# Sequential substitutions in an antibody Fv against a Sulfurimonadaceae globin domain-containing protein

The target was a globin domain-containing protein from Sulfurimonadaceae; the chain studied may be one domain of it: MIPEEHFKNLQKSAPKVAENIHEITERTFTLLFDAHPELKVLFKDVSREYPREFGSAVLALSSLIDRPDKLQLFAVKFKAMHPSVSPEAFGFMFEALLRAMKQVMGLKALPKAINAWDAAITHFREHYL

The starting binder was an antibody Fv, with VH and VL each numbered sequentially: VH: EVQLQQSGAELVKPGASVKLSCTASGFTFTKYAMHWVKQRPEQGLEWIGRIFPLDGDTKYDPKFQGKATITADTSSNTAYLQLSSLTSEDTAVYYCARGRNFFYWGQGTTLTVSS VL: DIVLTQSQKFMSTSVGDRVSVTCKASQNVLYDLAWYQQKPGQSPKALIYSAINRYSGVPDRFTGSGSGTDFTLTISNVQSEDLAEYFCQQFYKDPTTFGGGTKLEIK

The two are predicted to dock like this:
């Protein structure tokens, strides 16, 4: 479980992340493939709806992070969205996601909100992925 | 480049304690769990436990509860495995590994418990 | 705990052959299974993640297959450097567990 302070800040920031989720998703993969062009091949098997599905999954994480039984099932679905992505590549993808949130939201990205998303993502990666 | 550098081989007496170390570089130490694995020739690989260095949260296989203590020092990016009340059953190679999927392994530390 | 059984402890083969190492889980682990190679005197090296995907740099003669409870690591066109012990590992449920290993000898 993540600390309650992070959970509250995650919930408070989720509506603003949702408003920007399309641009955050686009920026995430731009940043990821600029830094790690060799990782493109790992995403070759994703659906045509992958950008929308990824954005929805990021938002769903914020509502599921305090529910371990649902997180276990969510992790199965999350991995199935990008079945060839390696554990190391998930790490780079989440780093790019946090950077994209900062870049797209600018001054609206309060440090405590970014720290909350970082905590949720770290917990999900390390316990479920 | 991710690297896990483990401390050198140990020769210790039964009943003693030992503290093994694993120093990490090439990644943000506080963002990844550090795991410890025991290997004996005929027993294979056994997961001991892990620590999240940021908050010190630990989890152990029940077989190692009371035997093993895992700690971390975020100022030196080092995880530790302390083994107490050593017996011949603790003679093994001990590995540290980063993350749940064990892609990154240390080089191993040989512990010999000899009377 | 989820028990992983590698039924063959030793296998002997020749360069150029095809060999299959099996791993059976005591319960459904979906695709949350990894394969490792350990050469004498070395730490384990990760080969396969999510049951079927090769890590970068792993030769394409190594192939993972299966899901659920029955998994196979296949080595085609075996090379002399494939002399090693091969382990499966499940990370579906804590505690993570390992198979007992299969030692591959090259004649």
């Amino acid at each position: 479980m993540i600390p309650e302070e992070h959970f509250k800040n995650l919930q408070k920031s989720a509506p603003k992340v949702a408003e920007n989720i399309h641009e955050i998703t686009e920026r995430t993969f731009t940043l990821l493939f600029d830094a790690h062009p060799e990782l493109k091949v790992l995403f070759k098997d994703v659906s045509r709806e992958y950008p929308r599905e990824f954005g929805s999954a990021v938002l769903a994480l914020s509502s599921l992070i305090d529910r371990p039984d649902k997180l276990q099932l969510f992790a199965v679905k999350f991995k199935a969205m990008h079945p060839s992505v390696s554990p190391e590549a998930f790490g780079f993808m989440f780093e790019a996601l946090l950077r994209a949130m900062k870049q797209v939201m600018g001054l609206k990205a309060l440090p405590k909100a970014i720290n909350a998303w970082d905590a949720a993502i770290t917990h999900f990666r390390e316990h479920y992925l | 480049e991710v690297q896990l550098q483990q401390s050198g081989a140990e020769l210790v007496k039964p009943g003693a304690s030992v503290k093994l170390s694993c120093t990490a570089s090439g990644f943000t130490f506080t963002k990844y769990a550090m795991h410890w694995v025991k290997q004996r020739p005929e027993q294979g690989l056994e997961w001991i436990g892990r620590i999240f260095p940021l908050d010190g949260d630990t989890k152990y296989d029940p077989k190692f509860q009371g035997k093993a203590t895992i700690t971390a020092d975020t100022s030196s990016n080092t995880a530790y495995l302390q083994l107490s009340s050593l017996t011949s059953e603790d003679t093994a190679v001990y590995y540290c590994a980063r993350g749940r999927n064990f892609f990154y392994w240390g080089q191993g530390t040989t512990l010999t418990v000899s009377s | 705990d989820i028990v992983l059984t590698q039924s063959q402890k030793f296998m002997s083969t020749s360069v150029g052959d095809r060999v299959s190492v099996t791993c059976k889980a005591s319960q459904n682990v979906l695709y949350d299974l990894a394969w490792y190679q350990q050469k004498p005197g070395q730490s384990p090296k990760a080969l396969i993640y999510s049951a079927i995907n090769r890590y970068s740099g792993v030769p394409d003669r190594f192939t993972g297959s299966g899901s659920g409870t029955d998994f196979t690591l296949t080595i085609s066109n075996v090379q002399s450097e494939d002399l090693a012990e091969y382990f499966c590992q499940q990370f579906y449920k804590d505690p993570t567990t390992f198979g007992g290993g299969t030692k591959l000898e090259i004649k």

Every structure and outcome below was computed rather than measured, so experiments might show different effects on binding.

## VH Y32->S

The first substitution, Y32->S, fell in CDR-H1 of VH. In the parent sequence, here the starting design, the Y32 ring lay against R125 and E126 of the target. Serine is small and polar, and has no ring.

Benchmarked against the parent sequence, the Y32->S design was predicted to rank lower for binding, and the parent was retained. The model gave no reliable placement for S32. A likely reason is that serine is too small to replace the surface that tyrosine offered to R125 and E126.

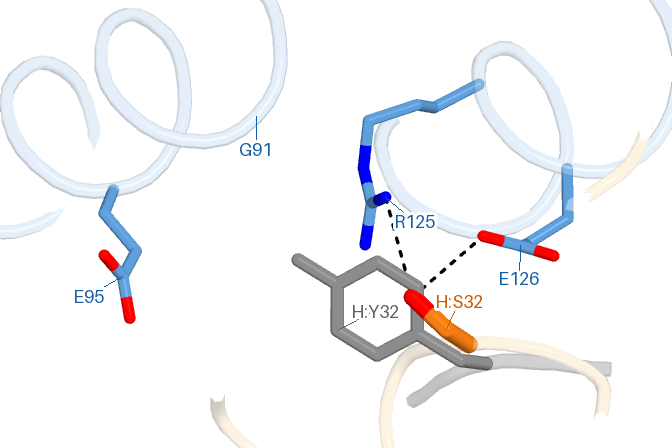
Close-up of VH Y32->S, with the old side chain in gray, the new one in orange and target residues G91, E95, R125 and E126 in blue. Each close-up shows one of several predicted models, with close polar atoms joined by dashes; the text follows the consensus of the predictions, so the two can differ.

## VL Y49->F

Y49 is a framework residue of VL. Its side chain hydrogen-bonded to the backbone of the target's S84 and packed along the loop from S84 to P87. Phenylalanine keeps the aromatic ring but has no hydroxyl.

What was modeled in this case was Y49->F, and it appeared to impair predicted binding to the target. The parent sequence therefore stood. F49 could not be placed with confidence, but without a hydroxyl it could not have made the side-chain hydrogen bond to S84, which probably accounts for at least part of the loss.

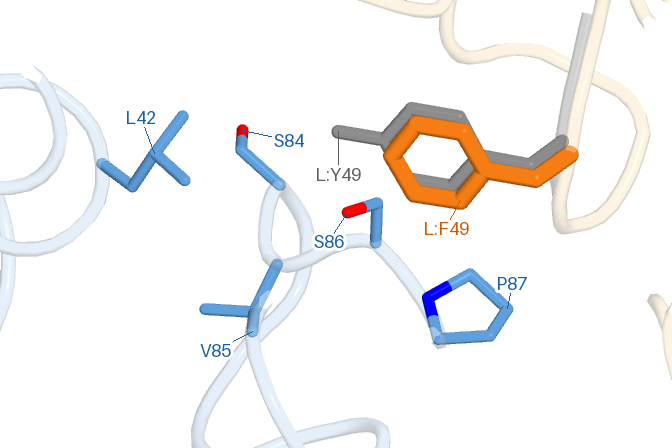
Close-up of VL Y49->F, with target residues L42, S84, V85, S86 and P87.

## VH Y32->V

The next design returned to VH position 32, where the parent tyrosine packed on R125 and E126 of the target. Valine is nonpolar, like much of the tyrosine ring, but smaller and not aromatic.

Y32->V was evaluated for its effect on binding to the target, and the predicted call was unfavorable. The starting design remained the parent. The position of V32 was too uncertain to interpret. Since valine is nonpolar, greasy character alone was apparently not enough here, and the size or aromaticity of tyrosine may be what counted.

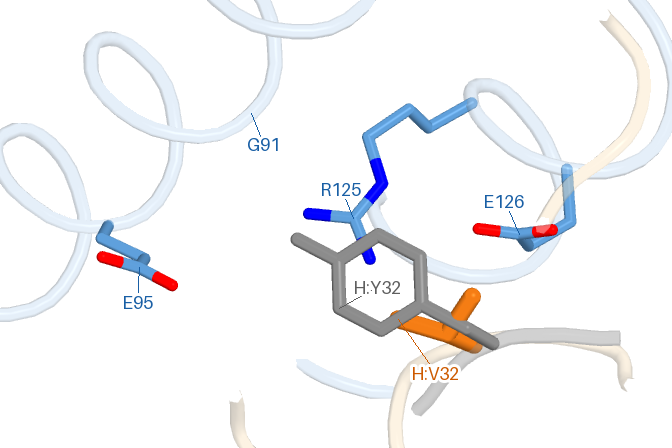
Close-up of VH Y32->V, with target residues G91, E95, R125 and E126.

## VH G99->R

G99 sits in CDR-H3 of VH and, having no side chain, made only marginal contact with the target's E126. Arginine introduces a long, positively charged side chain.

Our model estimated that G99->R diminished binding, and the substitution was not carried forward. No dependable pose was obtained for R99. An opposite charge near E126 might have been expected to help; the added bulk, where glycine had none, may have outweighed it.

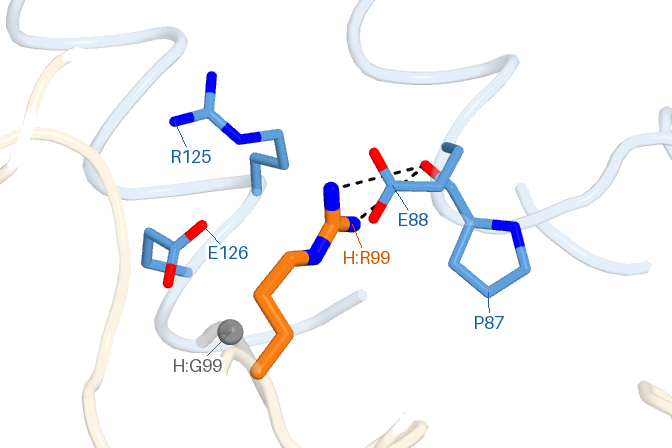
Close-up of VH G99->R, with target residues P87, E88, R125 and E126.

## VL N53->E

N53 lies in CDR-L2 of VL, where its side chain hydrogen-bonded to the backbone of P83 in the target. Glutamate is longer by one carbon and exchanges the neutral amide for a negatively charged carboxylate.

Benchmarked against the parent sequence, the N53->E design was predicted to rank lower for binding, and N53 was kept. The model did not settle on a trustworthy position for E53. The change in charge and length may have disfavored the hydrogen bond to P83, although this single design cannot separate the two effects.

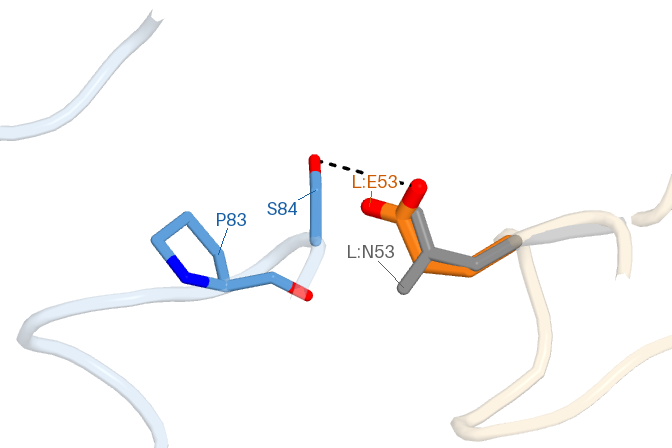
Close-up of VL N53->E, with target residues P83 and S84.

## VH Y32->N

A third substitution at VH Y32 introduced asparagine opposite the same target residues, R125 and E126. Asparagine is polar and can hydrogen-bond, but it is smaller than tyrosine and has no aromatic ring.

What was modeled here was Y32->N, and it appeared to impair predicted binding, leaving the parent sequence unchanged. N32, too, lacked a well-defined placement. Serine, valine and asparagine differ in polarity, yet all lack a large aromatic ring, the simplest shared explanation for their predicted losses.

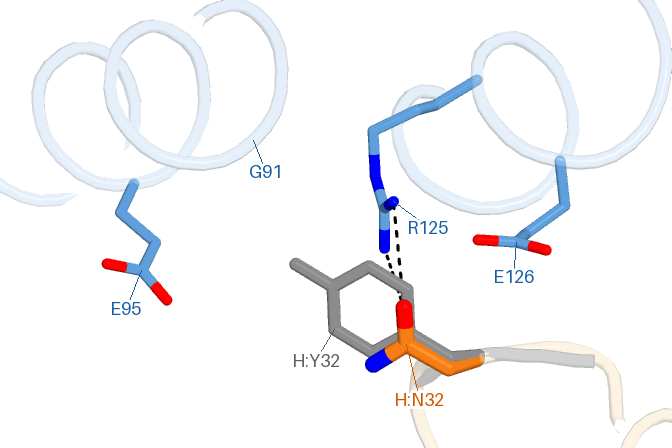
Close-up of VH Y32->N, with target residues G91, E95, R125 and E126.

## VH K31->Q

K31, beside Y32 in CDR-H1, formed a salt bridge with the target's D118, while its backbone hydrogen-bonded to R125. Glutamine is also polar, but carries no charge.

K31->Q was evaluated for its effect on binding to the target, and the predicted call was unfavorable; the parent sequence was retained. The contacts of Q31 could not be assigned reliably. Even so, a neutral side chain cannot form a salt bridge with D118, and the missing charge is the probable cause.

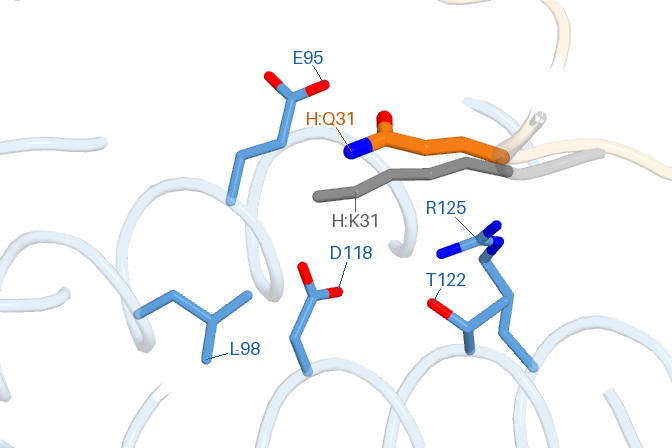
Close-up of VH K31->Q laid onto the earlier design's pose, with target residues E95, L98, D118, T122 and R125.

## VH K31->F

The same lysine, paired with D118 through its side chain and with R125 through its backbone, was next replaced by phenylalanine, which is large, aromatic and uncharged.

Our model estimated that K31->F diminished binding, so K31 stayed in place. F31 had no confidently modeled contacts. As with glutamine, the positive charge facing D118 was gone, and aromatic bulk did not appear to compensate for it.

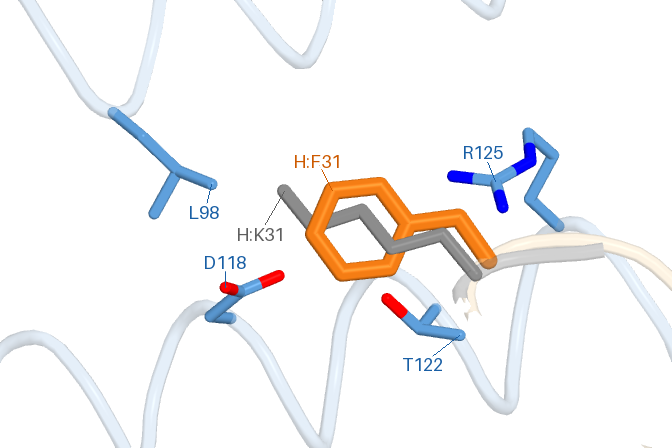
Close-up of VH K31->F laid onto the earlier design's pose, with target residues L98, D118, T122 and R125.

## VH A33->K

A33 completes this stretch of CDR-H1. Its backbone hydrogen-bonded to the target's E126, but its short methyl side chain contributed no listed contact. Lysine adds a long, positively charged chain.

Benchmarked against the parent sequence, the A33->K design was predicted to rank higher for binding, and it became the new parent. K33 kept the backbone hydrogen bond to E126, while its side chain hydrogen-bonded to the backbone of E126 and packed against that residue. Nearby, VH K31 also gained packing on T122. The improvement plausibly reflects the greater reach of lysine and its positive charge beside an acidic residue.

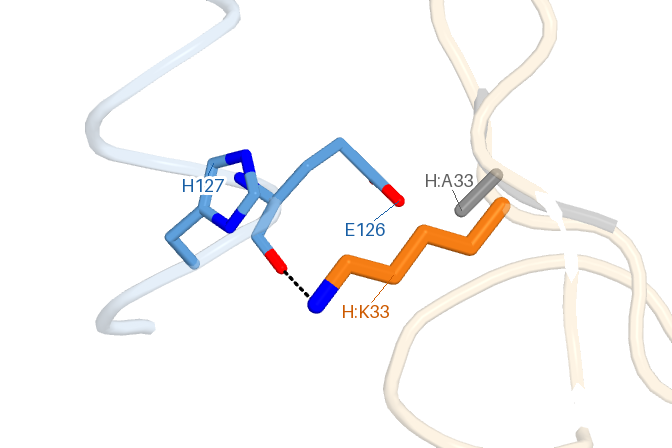
Close-up of VH A33->K, with target residues E126 and H127.

## VH F103->Q

With K33 now in the parent sequence, the next substitution was in CDR-H3 of VH. F103 packed its aromatic ring on the target's E88. Glutamine is polar, flexible and not aromatic.

What was modeled in this case was F103->Q, and it appeared to impair predicted binding severely. The K33 design remained the parent. No clear pose emerged for Q103. Loss of the nonpolar ring is a reasonable suspect, but one contact with E88 does not fully explain so large a drop.

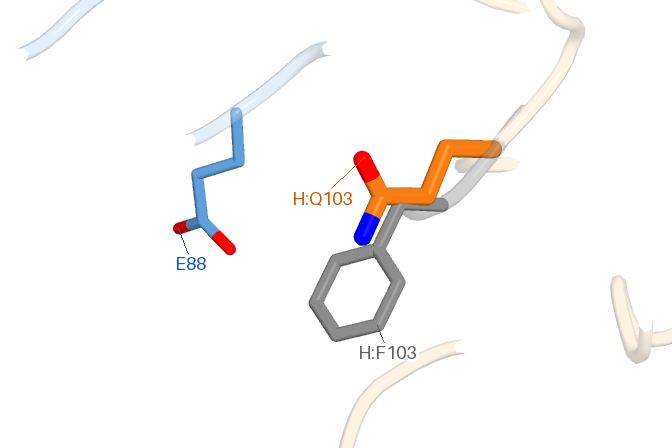
Close-up of VH F103->Q, with target residue E88.

## VH D55->E

D55 lies in CDR-H2 of VH and had no steady contact with the target in the K33 parent. Glutamate carries the same negative charge on a side chain one carbon longer.

D55->E was evaluated for its effect on binding to the target, and the predicted call was strongly favorable. The A33->K/D55->E design became the parent. E55 hydrogen-bonded to the target's H123 and H127 and packed on H123. Elsewhere in VH, L54 gained packing on T122, while R100 came near the like-charged K79, a potentially unfavorable approach. Because the charge was unchanged, the extra length probably brought the acidic group within reach of the histidines.

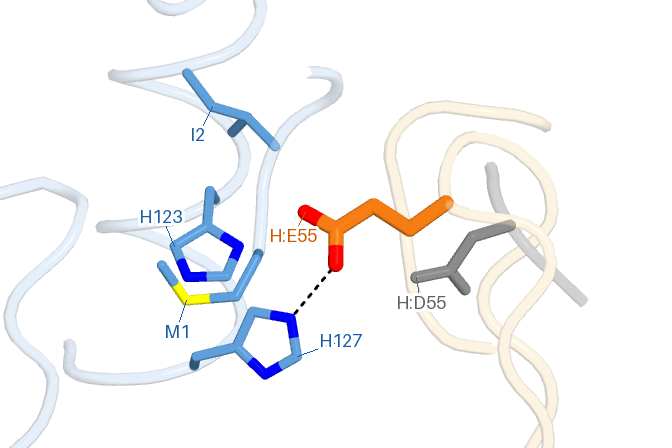
Close-up of VH D55->E, with target residues M1, I2, H123 and H127.

## VH N101->L

In the K33/E55 parent, N101 of CDR-H3 packed on the target's P87. Leucine is similar in size to asparagine but nonpolar.

Our model estimated that N101->L diminished binding, and the parent sequence was left as it was. L101 still packed on P87, so the direct contact does not explain the result. Other contacts disappeared: VH R100 no longer packed on L129, VL D32 lost its salt bridge with K79, and VL Y49 lost its hydrogen bond to the backbone of S84. The loss of asparagine's polarity may have disturbed this wider arrangement, though the link is uncertain.

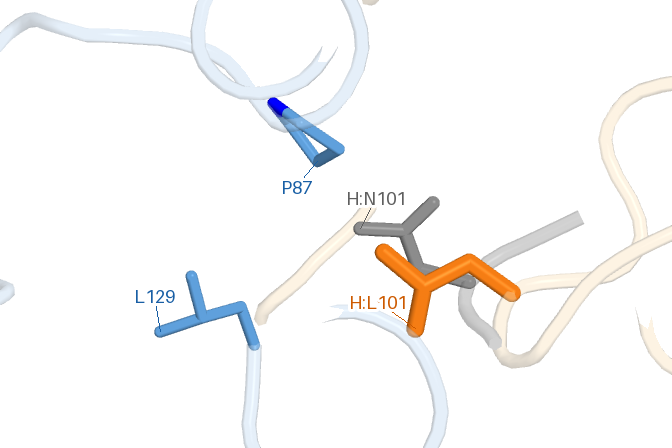
Close-up of VH N101->L, with target residues P87 and L129.

## VL Y92->L

Y92 of CDR-L3 in VL made only glancing contact with Q72 of the target. Leucine removes both the aromatic ring and the hydroxyl.

Benchmarked against the parent sequence, the Y92->L design was predicted to rank about equally for binding, and Y92 was retained. L92 touched Q72 just as lightly. With so little interaction at this position, there was probably little for the substitution to alter.

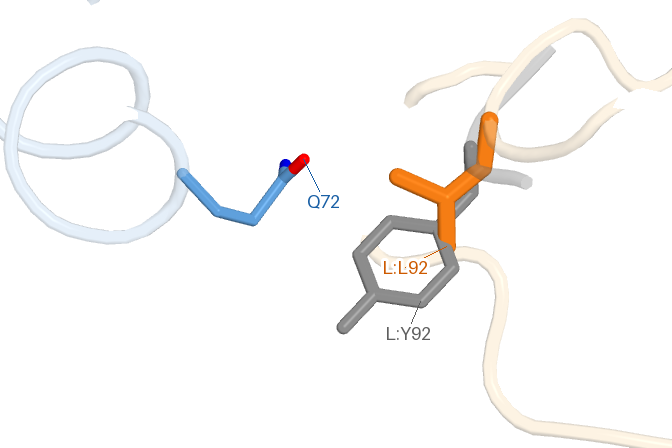
Close-up of VL Y92->L, with target residue Q72.

## VL D32->R

D32 of CDR-L1 in VL formed a salt bridge with the target's K79. Arginine reverses the charge at this position and is considerably longer.

What was modeled here was D32->R, and it appeared to impair predicted binding greatly, so the parent was kept. R32 sat close to K79, placing two positive charges together where there had been an attractive pair. In VH, Y32 lost its packing on E126 and R100 its packing on H127, although R100 also no longer lay near K79. Charge repulsion at K79 is the most direct explanation.

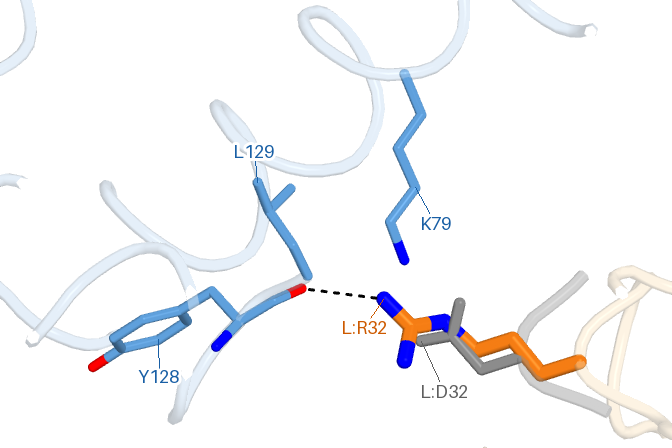
Close-up of VL D32->R, with target residues K79, Y128 and L129.

## VL F91->L

F91, next to Y92 in CDR-L3, only grazed the target's L129. Leucine is also nonpolar, but smaller and without a ring.

F91->L was evaluated for its effect on binding to the target, and the predicted call was neutral; the parent sequence was retained. L91 had no steady target contact. In VH, the R100 backbone gained a hydrogen bond to E126, and the N101 side chain gained one to the backbone of L129. R100 lost its side-chain hydrogen bonds to the backbones of Y128 and L129, but also its proximity to K79. These shifts may roughly have offset one another.

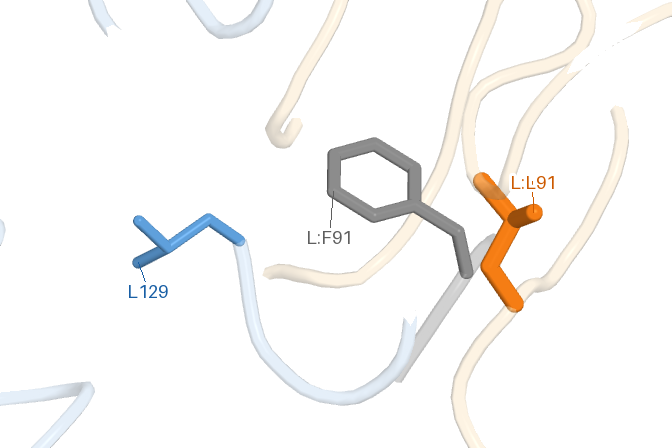
Close-up of VL F91->L, with target residue L129.

## The resulting design

The best design overall was A33->K/D55->E in VH, with VL unchanged, and it was predicted to rank far better than the starting design: VH: EVQLQQSGAELVKPGASVKLSCTASGFTFTKYKMHWVKQRPEQGLEWIGRIFPLEGDTKYDPKFQGKATITADTSSNTAYLQLSSLTSEDTAVYYCARGRNFFYWGQGTTLTVSS VL: DIVLTQSQKFMSTSVGDRVSVTCKASQNVLYDLAWYQQKPGQSPKALIYSAINRYSGVPDRFTGSGSGTDFTLTISNVQSEDLAEYFCQQFYKDPTTFGGGTKLEIK

Its interface was modeled with moderate confidence. K33 and E55 reached H127 together, and E55 also engaged H123. The salt bridges from VH K31 to D118 and from VL D32 to K79 were both present.

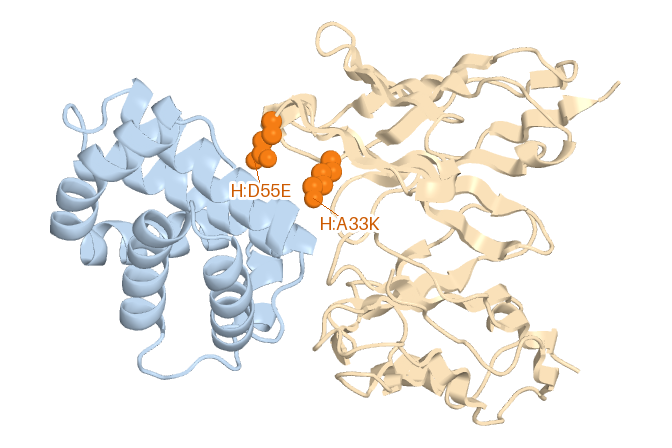
The whole final complex, with the target in pale blue, the binder in pale orange and the side chains that differ from the start as orange spheres.

## What this target wants from a binder

The predictions favored a VH surface matched to the charges of the target's C-terminal helix. Position 31 called for a positive side chain opposite D118, since neither a neutral polar residue nor an aromatic one served. Position 32 favored tyrosine over three smaller, non-aromatic residues; whether its hydroxyl matters was not tested. Lysine at 33 suited the surroundings of E126, and glutamate at 55 suited H123 and H127, where the shorter aspartate made no steady contact. The benefit of E55 was seen only with K33 already present.

In CDR-H3, the predictions favored keeping glycine at 99, asparagine at 101 and phenylalanine at 103, though each rests on one substitution and the contacts explain them only partly.

In VL, position 32 should avoid positive charge near K79; an acid there formed a salt bridge. Tyrosine at 49 appeared to need its hydroxyl as well as its ring beside the S84 to P87 loop, and asparagine at 53 was preferred to glutamate near P83. Positions 91 and 92 tolerated leucine, which suggests that they carry little of the interface. For further designs, the predictions favor preserving these charge pairs and the aromatic contact at VH 32, and extending side chains only where a complementary target group lies within reach.